# Side-chain changes in a minibinder against magnesium-dependent phosphatase 1

The target was magnesium-dependent phosphatase 1.

Target sequence: MESGHGPKPKLVVFDLDYTLWPFWVDTHFTPPFHKDSDGNVLDSRQAKILLYPDSKDILKQLNADGYTIAVASRTSCTAEANNLLEKFDLNKYISHKQIYPGCKKNHFSKFHATTGIKYEDMIFFDDEYRNVSDVSEKGVTCIFVEHGINWKEIKDGFNKFQRNRNRP

Starting binder sequence: MLDLVKYYQRRFRRFNPFKSFEEQREQALRILAHLYRRGMISEAELREARREVEAEYRRLAAQ

Folding the sequences together gives this model.
Amino acid sequence: MESGHGPKPKLVVFDLDYTLWPFWVDTHFTPPFHKDSDGNVLDSRQAKILLYPDSKDILKQLNADGYTIAVASRTSCTAEANNLLEKFDLNKYISHKQIYPGCKKNHFSKFHATTGIKYEDMIFFDDEYRNVSDVSEKGVTCIFVEHGINWKEIKDGFNKFQRNRNRP
Amino acid sequence: MLDLVKYYQRRFRRFNPFKSFEEQREQALRILAHLYRRGMISEAELREARREVEAEYRRLAAQ
């Protein structure tokens, strides 16, 4: 896939809603969230909450491969989003979180300020064109994901990152 | 507007089947509220789309 022919992204950033999981935290479920004895993540109405099929394995593999992973979300439901990350046991793979309303240019300014990683060394996966457009303006390689994150999106995204870094 | 609601309902339903028409109606209204909060639709579009959702629910409940 990204066999090491060129520079690799130093920060891999994911949106949450409709990128890691197929819903909006502020819309589709009712907090508080909990786990049952079988390990299912449930809302207060006992509705089962699921990630996209590849989400956890992607984060696990990227972490195992040494990538630094961040999440960027515009949700106002910051506590609920963090609660879901904990219930799905994703926090061990995620080094940086920026979860609050507003244009994601601000989220990425904070990633840059806290990590020192240059924007051209970041890759970003998001399901909203507005976010992809805004963050691309900072020099981040942005990938529009229509159907949630999966291995094909990762492969294609890393290829785009390579192309962007190799442009004259 | 109704197309955008159906789009997000389909994306949700692939992983979360609805159990009743009331659940579907409630979810559609919450999707509309989200779209409005995010500036993706206007207040006028929200009002019209809410009427469309209620008509759809009434039609489904009558079957």

Every structure and outcome described here was computed, so all statements about binding are predictions rather than measurements.

## Helices 1 and 2 and the connecting loop

The first candidate changed Y to W at position 8 in binder helix 1 and was predicted to be deleterious. Y8 had packed against target Y18 and W24, whereas the W8 variant could not be placed on the target with confidence. The larger ring may have been hard to accommodate in this sequence context. The starting design remained the parent sequence.

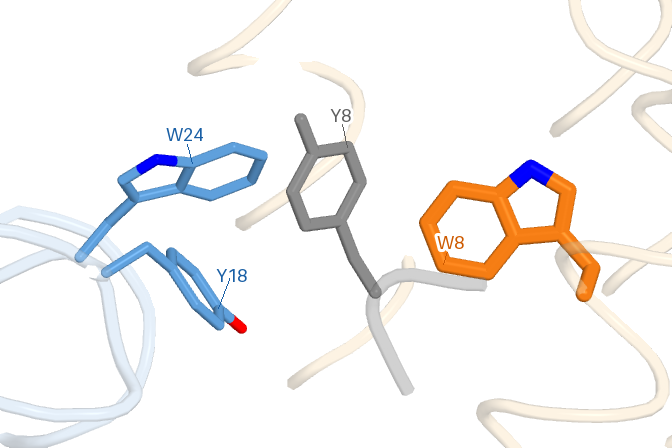
Y to W at position 8, overlaid on the parent pose near target Y18 and W24, with the old side chain gray, the new one orange and target residues blue. The close-ups each come from a single predicted structure, whose polar contacts are dashed; a bond that most other predictions lack is treated as absent in the text.

Changing R to Y at position 14, N to E at position 16 and R to N at position 38 was predicted to be neutral overall. In helix 1, Y14 replaced a marginal contact with target H147 by packing on P22. In the loop, N16 had grazed target F29 and K48, while E16 found no stable partner. In helix 2, R38 had formed a salt bridge with target E128 but lay against R74 and near R130, both also positive; N38 instead hydrogen-bonded to R130 through backbone. Binder F15 also exchanged target Y52 for F29. Gains and losses may have cancelled, and none of the changes was kept.

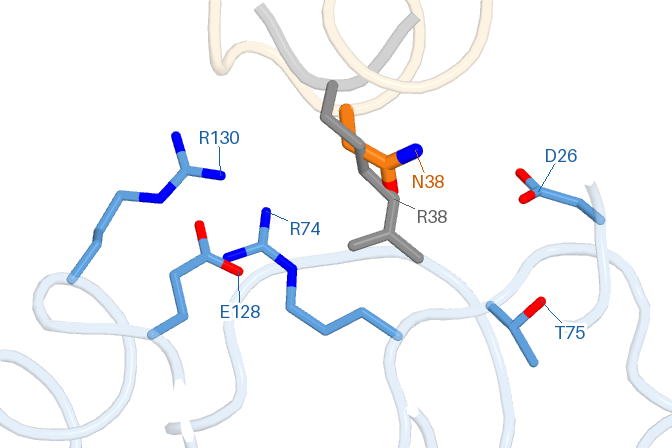
R to N at position 38, with target D26, R74, T75, E128 and R130.

A change of I to V at position 31 in helix 2 was expected to hurt. I31 had rested on target W24, and with valine no reliable pose emerged. Valine is one carbon shorter and probably covered the indole ring less well. I31 was retained.

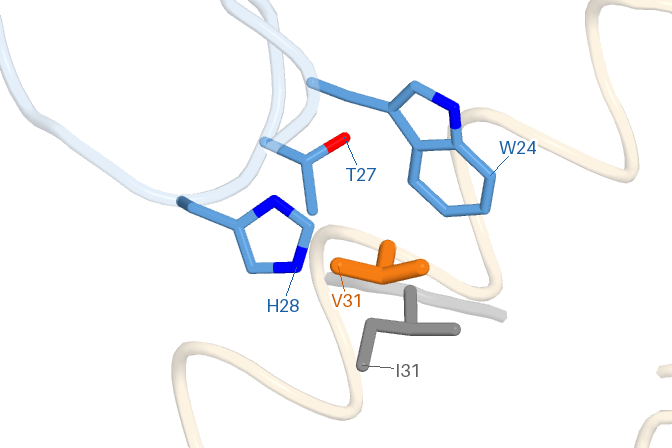
I to V at position 31, overlaid on the parent pose near target W24, T27 and H28.

R to E at position 30 in helix 2 was also predicted to be deleterious. R30 had packed on target T27 and hydrogen-bonded to its backbone and to T30, despite lying near the positive R45. The variant's binding mode was uncertain. Glutamate would remove that repulsion, but it is shorter and cannot donate hydrogen bonds, which may have mattered more. The change was discarded.

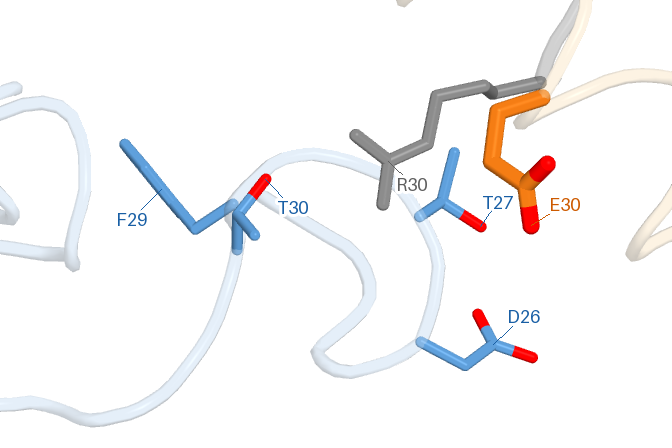
R to E at position 30, overlaid on the parent pose near target D26, T27, F29 and T30.

The next candidate combined N to F at position 16, H to R at position 34 and Y to R at position 36, and was predicted to be strongly beneficial. Where N16 had hardly reached the target, F16 packed into a hydrophobic patch formed by target P22, F23, F29, I49 and L50. In helix 2, R34 preserved the packing of H34 on target W24 and D26 and turned the hydrogen bond with D26 into a salt bridge. Neither residue at position 36 made a lasting contact. Nonpolar burial and charge pairing were both plausible contributors, but this candidate did not separate them. It became the parent sequence.

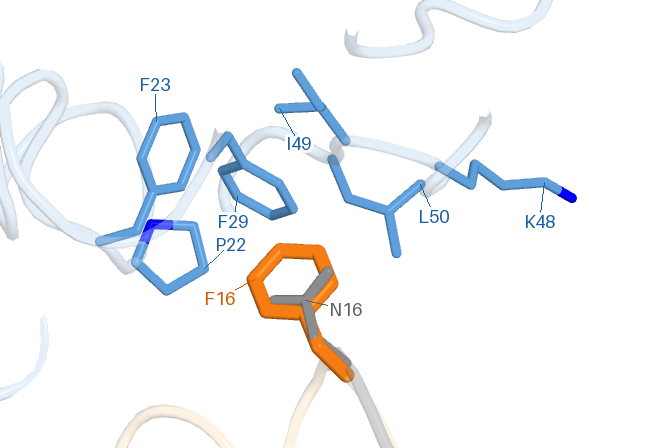
N to F at position 16, with target P22, F23, F29, K48, I49 and L50.

## The target surface around P22 and H28

F to Y at position 15 in helix 1 was expected to make little difference. Both rings packed on target P22 and Y52, suggesting that the hydroxyl was tolerated without adding anything. Binder R30 lost its packing on target T27, at no evident cost. The parent sequence kept F15.

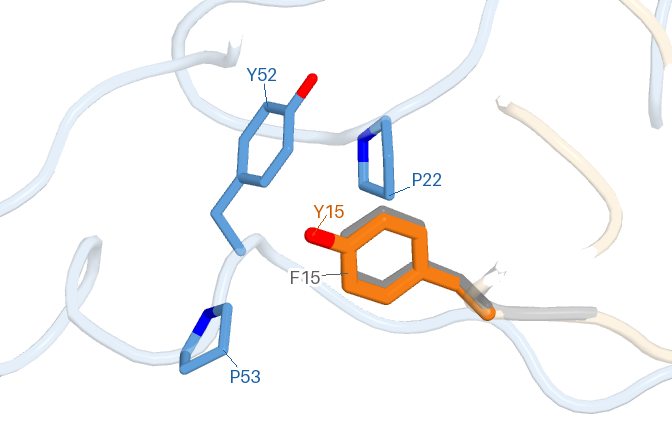
F to Y at position 15, with target P22, Y52 and P53.

Together, F to Y at position 16, Q to M at position 27 and R to H at position 34 were predicted to be deleterious. Y16 still packed on target F29 and L50 and hydrogen-bonded to the L50 backbone, but lost P22, F23 and I49. M27, like Q27, lay against target H28. H34 packed on target W24 and T27 and hydrogen-bonded to D26 and T27, giving up the salt bridge with D26. Binder R11 gained a salt bridge with target D127. Poorer filling of the hydrophobic patch or the lost charge pair at position 34 could explain the result. The candidate was dropped.

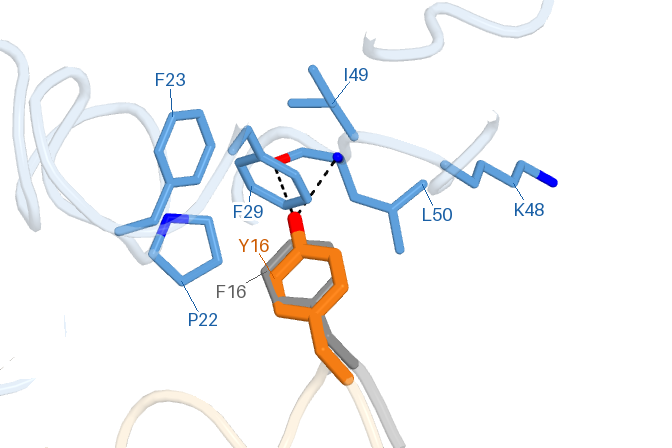
F to Y at position 16, with target P22, F23, F29, K48, I49 and L50.

On its own, Q to I at position 27 in helix 2 was predicted to be neutral. Isoleucine packed on target H28 as glutamine had, so this contact apparently did not require a polar side chain. Q27 stayed.

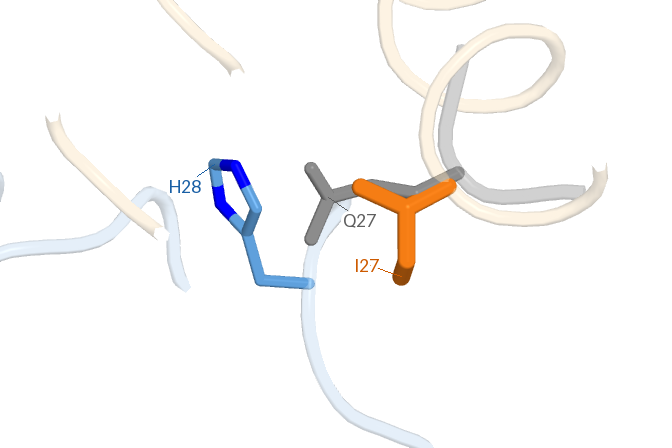
Q to I at position 27, with target H28.

## The charged patch around target E128

Changing R to D at position 38 was expected to hurt. In the parent sequence, R38 lay near the like charges of target R74 and R130, but D38 lay near the like charge of E128. Because this patch carries both signs, reversing the charge probably traded one repulsion for another. R38 was retained.

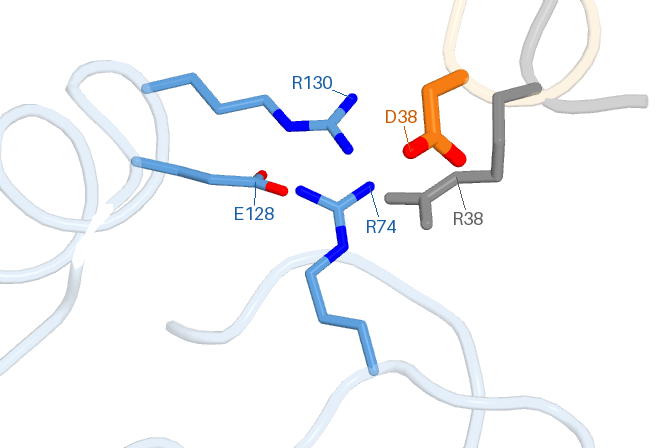
R to D at position 38, with target R74, E128 and R130.

## The aromatic surface around target Y18, P22 and W24

Y to W at position 8, now made in the parent sequence carrying F16, R34 and R36, was predicted to be beneficial. Y8 here packed only on target W24, while W8 reached both Y18 and W24. The same change had been unfavorable in the starting design, so its effect depended on context. A better anchored interface may have been able to use the larger ring. W8 was carried forward.

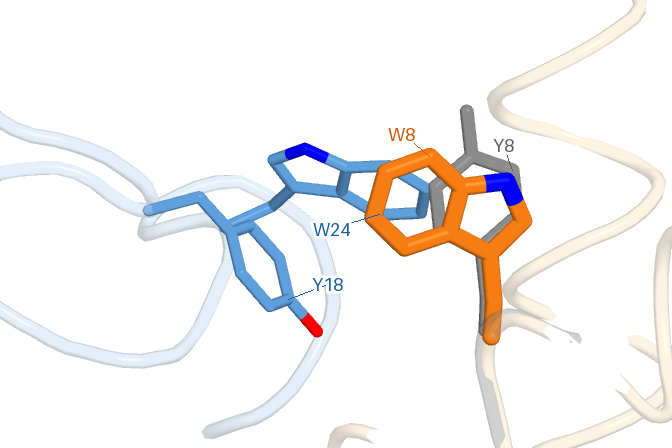
Y to W at position 8, with target Y18 and W24.

With W8 in place, F to Y at position 15 again had an essentially neutral predicted effect. Packing on target P22 and Y52 was preserved, and the hydroxyl found no partner. The change was not adopted.

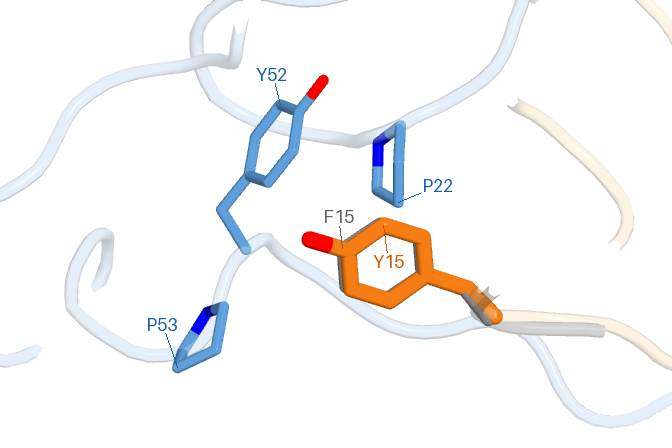
F to Y at position 15, with target P22, Y52 and P53.

A candidate with W to L at position 8, F to Y at position 16 and R to T at position 30 was expected to hurt severely. No dependable pose was found. The changes altered the ring on target Y18 and W24, the ring in the hydrophobic patch and the hydrogen-bond donor to the target T27 backbone, so the loss could not be assigned to any one of them. The parent sequence was unchanged.

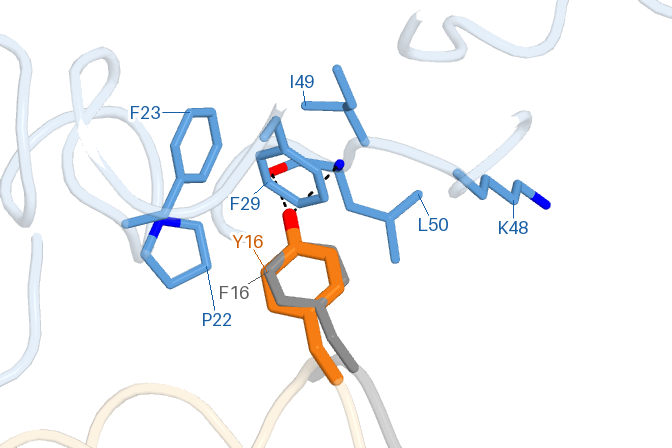
F to Y at position 16, with target P22, F23, F29, K48, I49 and L50.

R to Q at position 11, I to V at position 31 and R to L at position 34 were jointly predicted to be strongly deleterious. In the parent sequence, R11 in helix 1 packed on target Y18 and hydrogen-bonded to the E146 backbone, I31 and R34 packed on W24, and R34 paired with D26. The variant's placement was unresolved. Shorter side chains and the removal of positive charge may both have contributed, and the candidate was discarded.

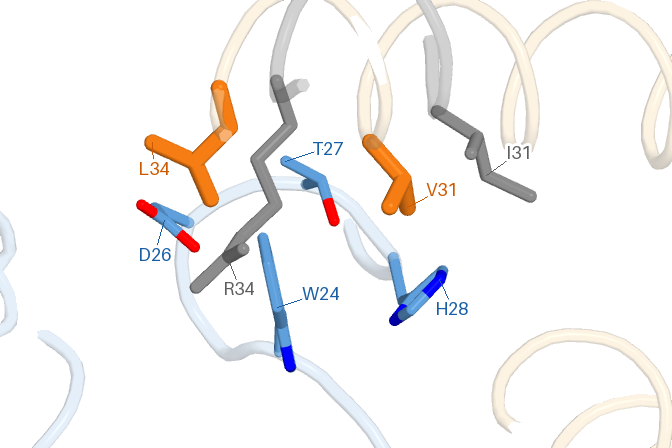
R to L at position 34 and I to V at position 31, with target W24, D26, T27 and H28.

L to F at position 35 in helix 2 was expected to help. L35 had made no consistent target contact, and F35 only brushed target W24. Nearby, binder R37 gained hydrogen bonds to the target D26 backbone and to T27, while R34 shifted its packing from D26 to T27. The direct contact seemed too small to explain the gain, so the ring may have acted by adjusting how helix 2 sat. This candidate became the parent sequence.

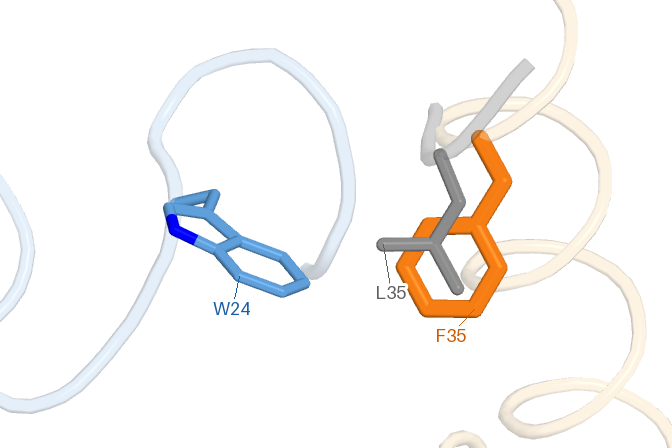
L to F at position 35, with target W24.

F to M at position 16 was predicted to be strongly deleterious. F16 had packed on target P22, F23, F29, I49 and L50, and the methionine variant had no well-defined pose. Hydrophobicity alone was apparently insufficient, and a flat, rigid ring may fit this patch better than a flexible chain. The starting design had docked with N16, however, so the dependence on F16 may be specific to this background. F16 was kept.

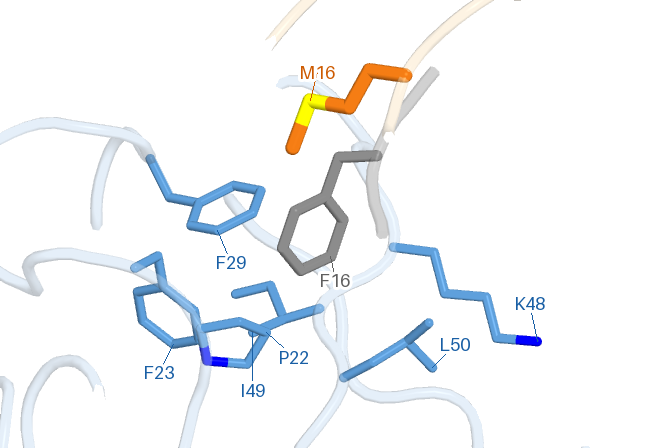
F to M at position 16, overlaid on the parent pose near target P22, F23, F29, K48, I49 and L50.

## Helix 1 near target E146 and Y52

A large loss in binding was predicted for R to S at position 11. The variant could not be docked reliably. Serine is probably too short to lie along target Y18 or reach the E146 backbone as arginine did, and it lacks a charge to complement the nearby D127. R11 stayed.

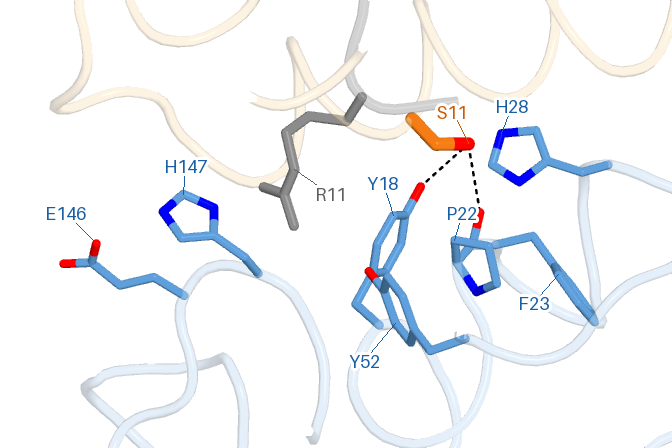
R to S at position 11, with target Y18, P22, F23, H28, Y52, E146 and H147.

Changing F to W at position 15 was expected to hurt substantially. F15 had packed on target P22 and Y52, whereas W15 left the pose in doubt. Since tyrosine had been tolerated, the site probably accepted a six-membered ring but not the wider indole. The change was discarded.

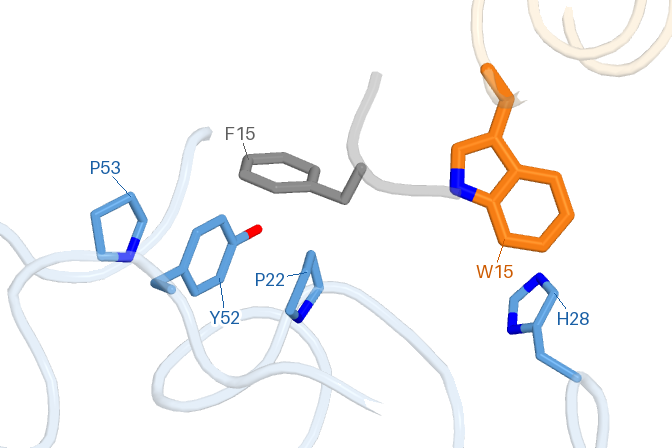
F to W at position 15, overlaid on the parent pose near target P22, H28, Y52 and P53.

Y to H at position 7 in helix 1 was predicted to be neutral. Y7 had only skimmed target E146, and H7 made no persistent contact, consistent with a peripheral position. Binder R34 and R37 lost their contacts with target T27 without apparent penalty. Y7 was retained.

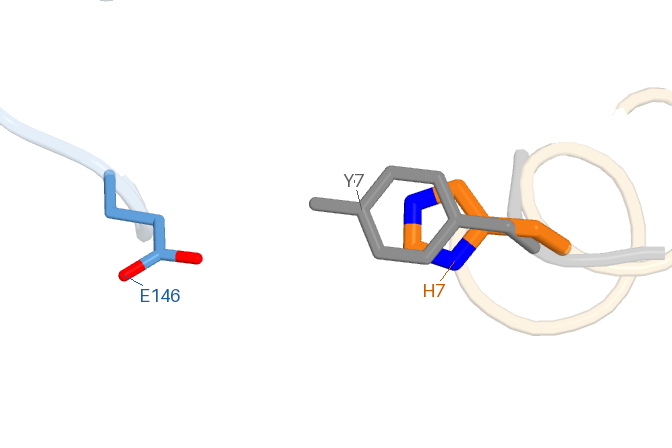
Y to H at position 7, with target E146.

## What the predictions favor at this interface

The best design carried W8, F16, R34, F35 and R36 in place of the starting residues. It was predicted to bind far better than the starting design, and its interface was modelled with confidence.

Final binder sequence: MLDLVKYWQRRFRRFFPFKSFEEQREQALRILARFRRRGMISEAELREARREVEAEYRRLAAQ

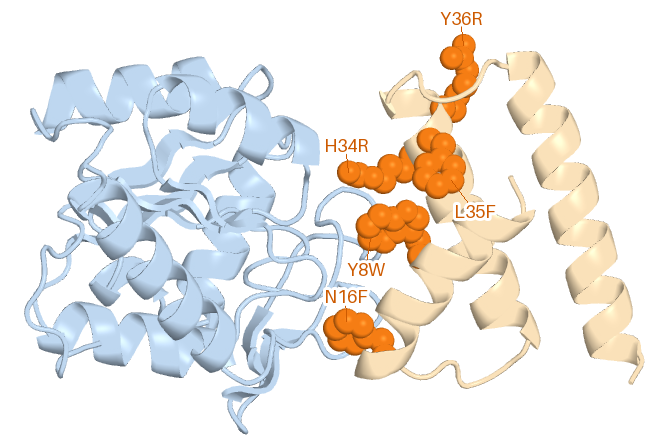
The final complex, with the target pale blue, the binder pale orange and side chains that differ from the start as orange spheres.

The predictions favored an aromatic core on the target's loops. Binder F16 filled the patch formed by target P22, F23, F29, I49 and L50, next to binder F12, which was never varied, on F23, H28 and F29. Position 15 accepted F or Y against target P22 and Y52. Target W24 was covered by binder W8 and I31, with F35 possibly helping indirectly. W8 was favored only after other parts of the interface had changed.

Around this core, the predictions favored long, positively charged binder side chains: R11 on target Y18 and the E146 backbone, and R30 at T27 and T30. R34 and R37 paired with target D26 and binder E26 with target R45, although their individual contributions were not isolated. Positions 7 and 27 tolerated the single changes tested.

The predictions argued against shortening binder R11 or I31, enlarging position 15 to W, and placing an acidic residue at position 30 or 38. They also disfavored M at position 16 and possibly Y, which was tested there only alongside other changes.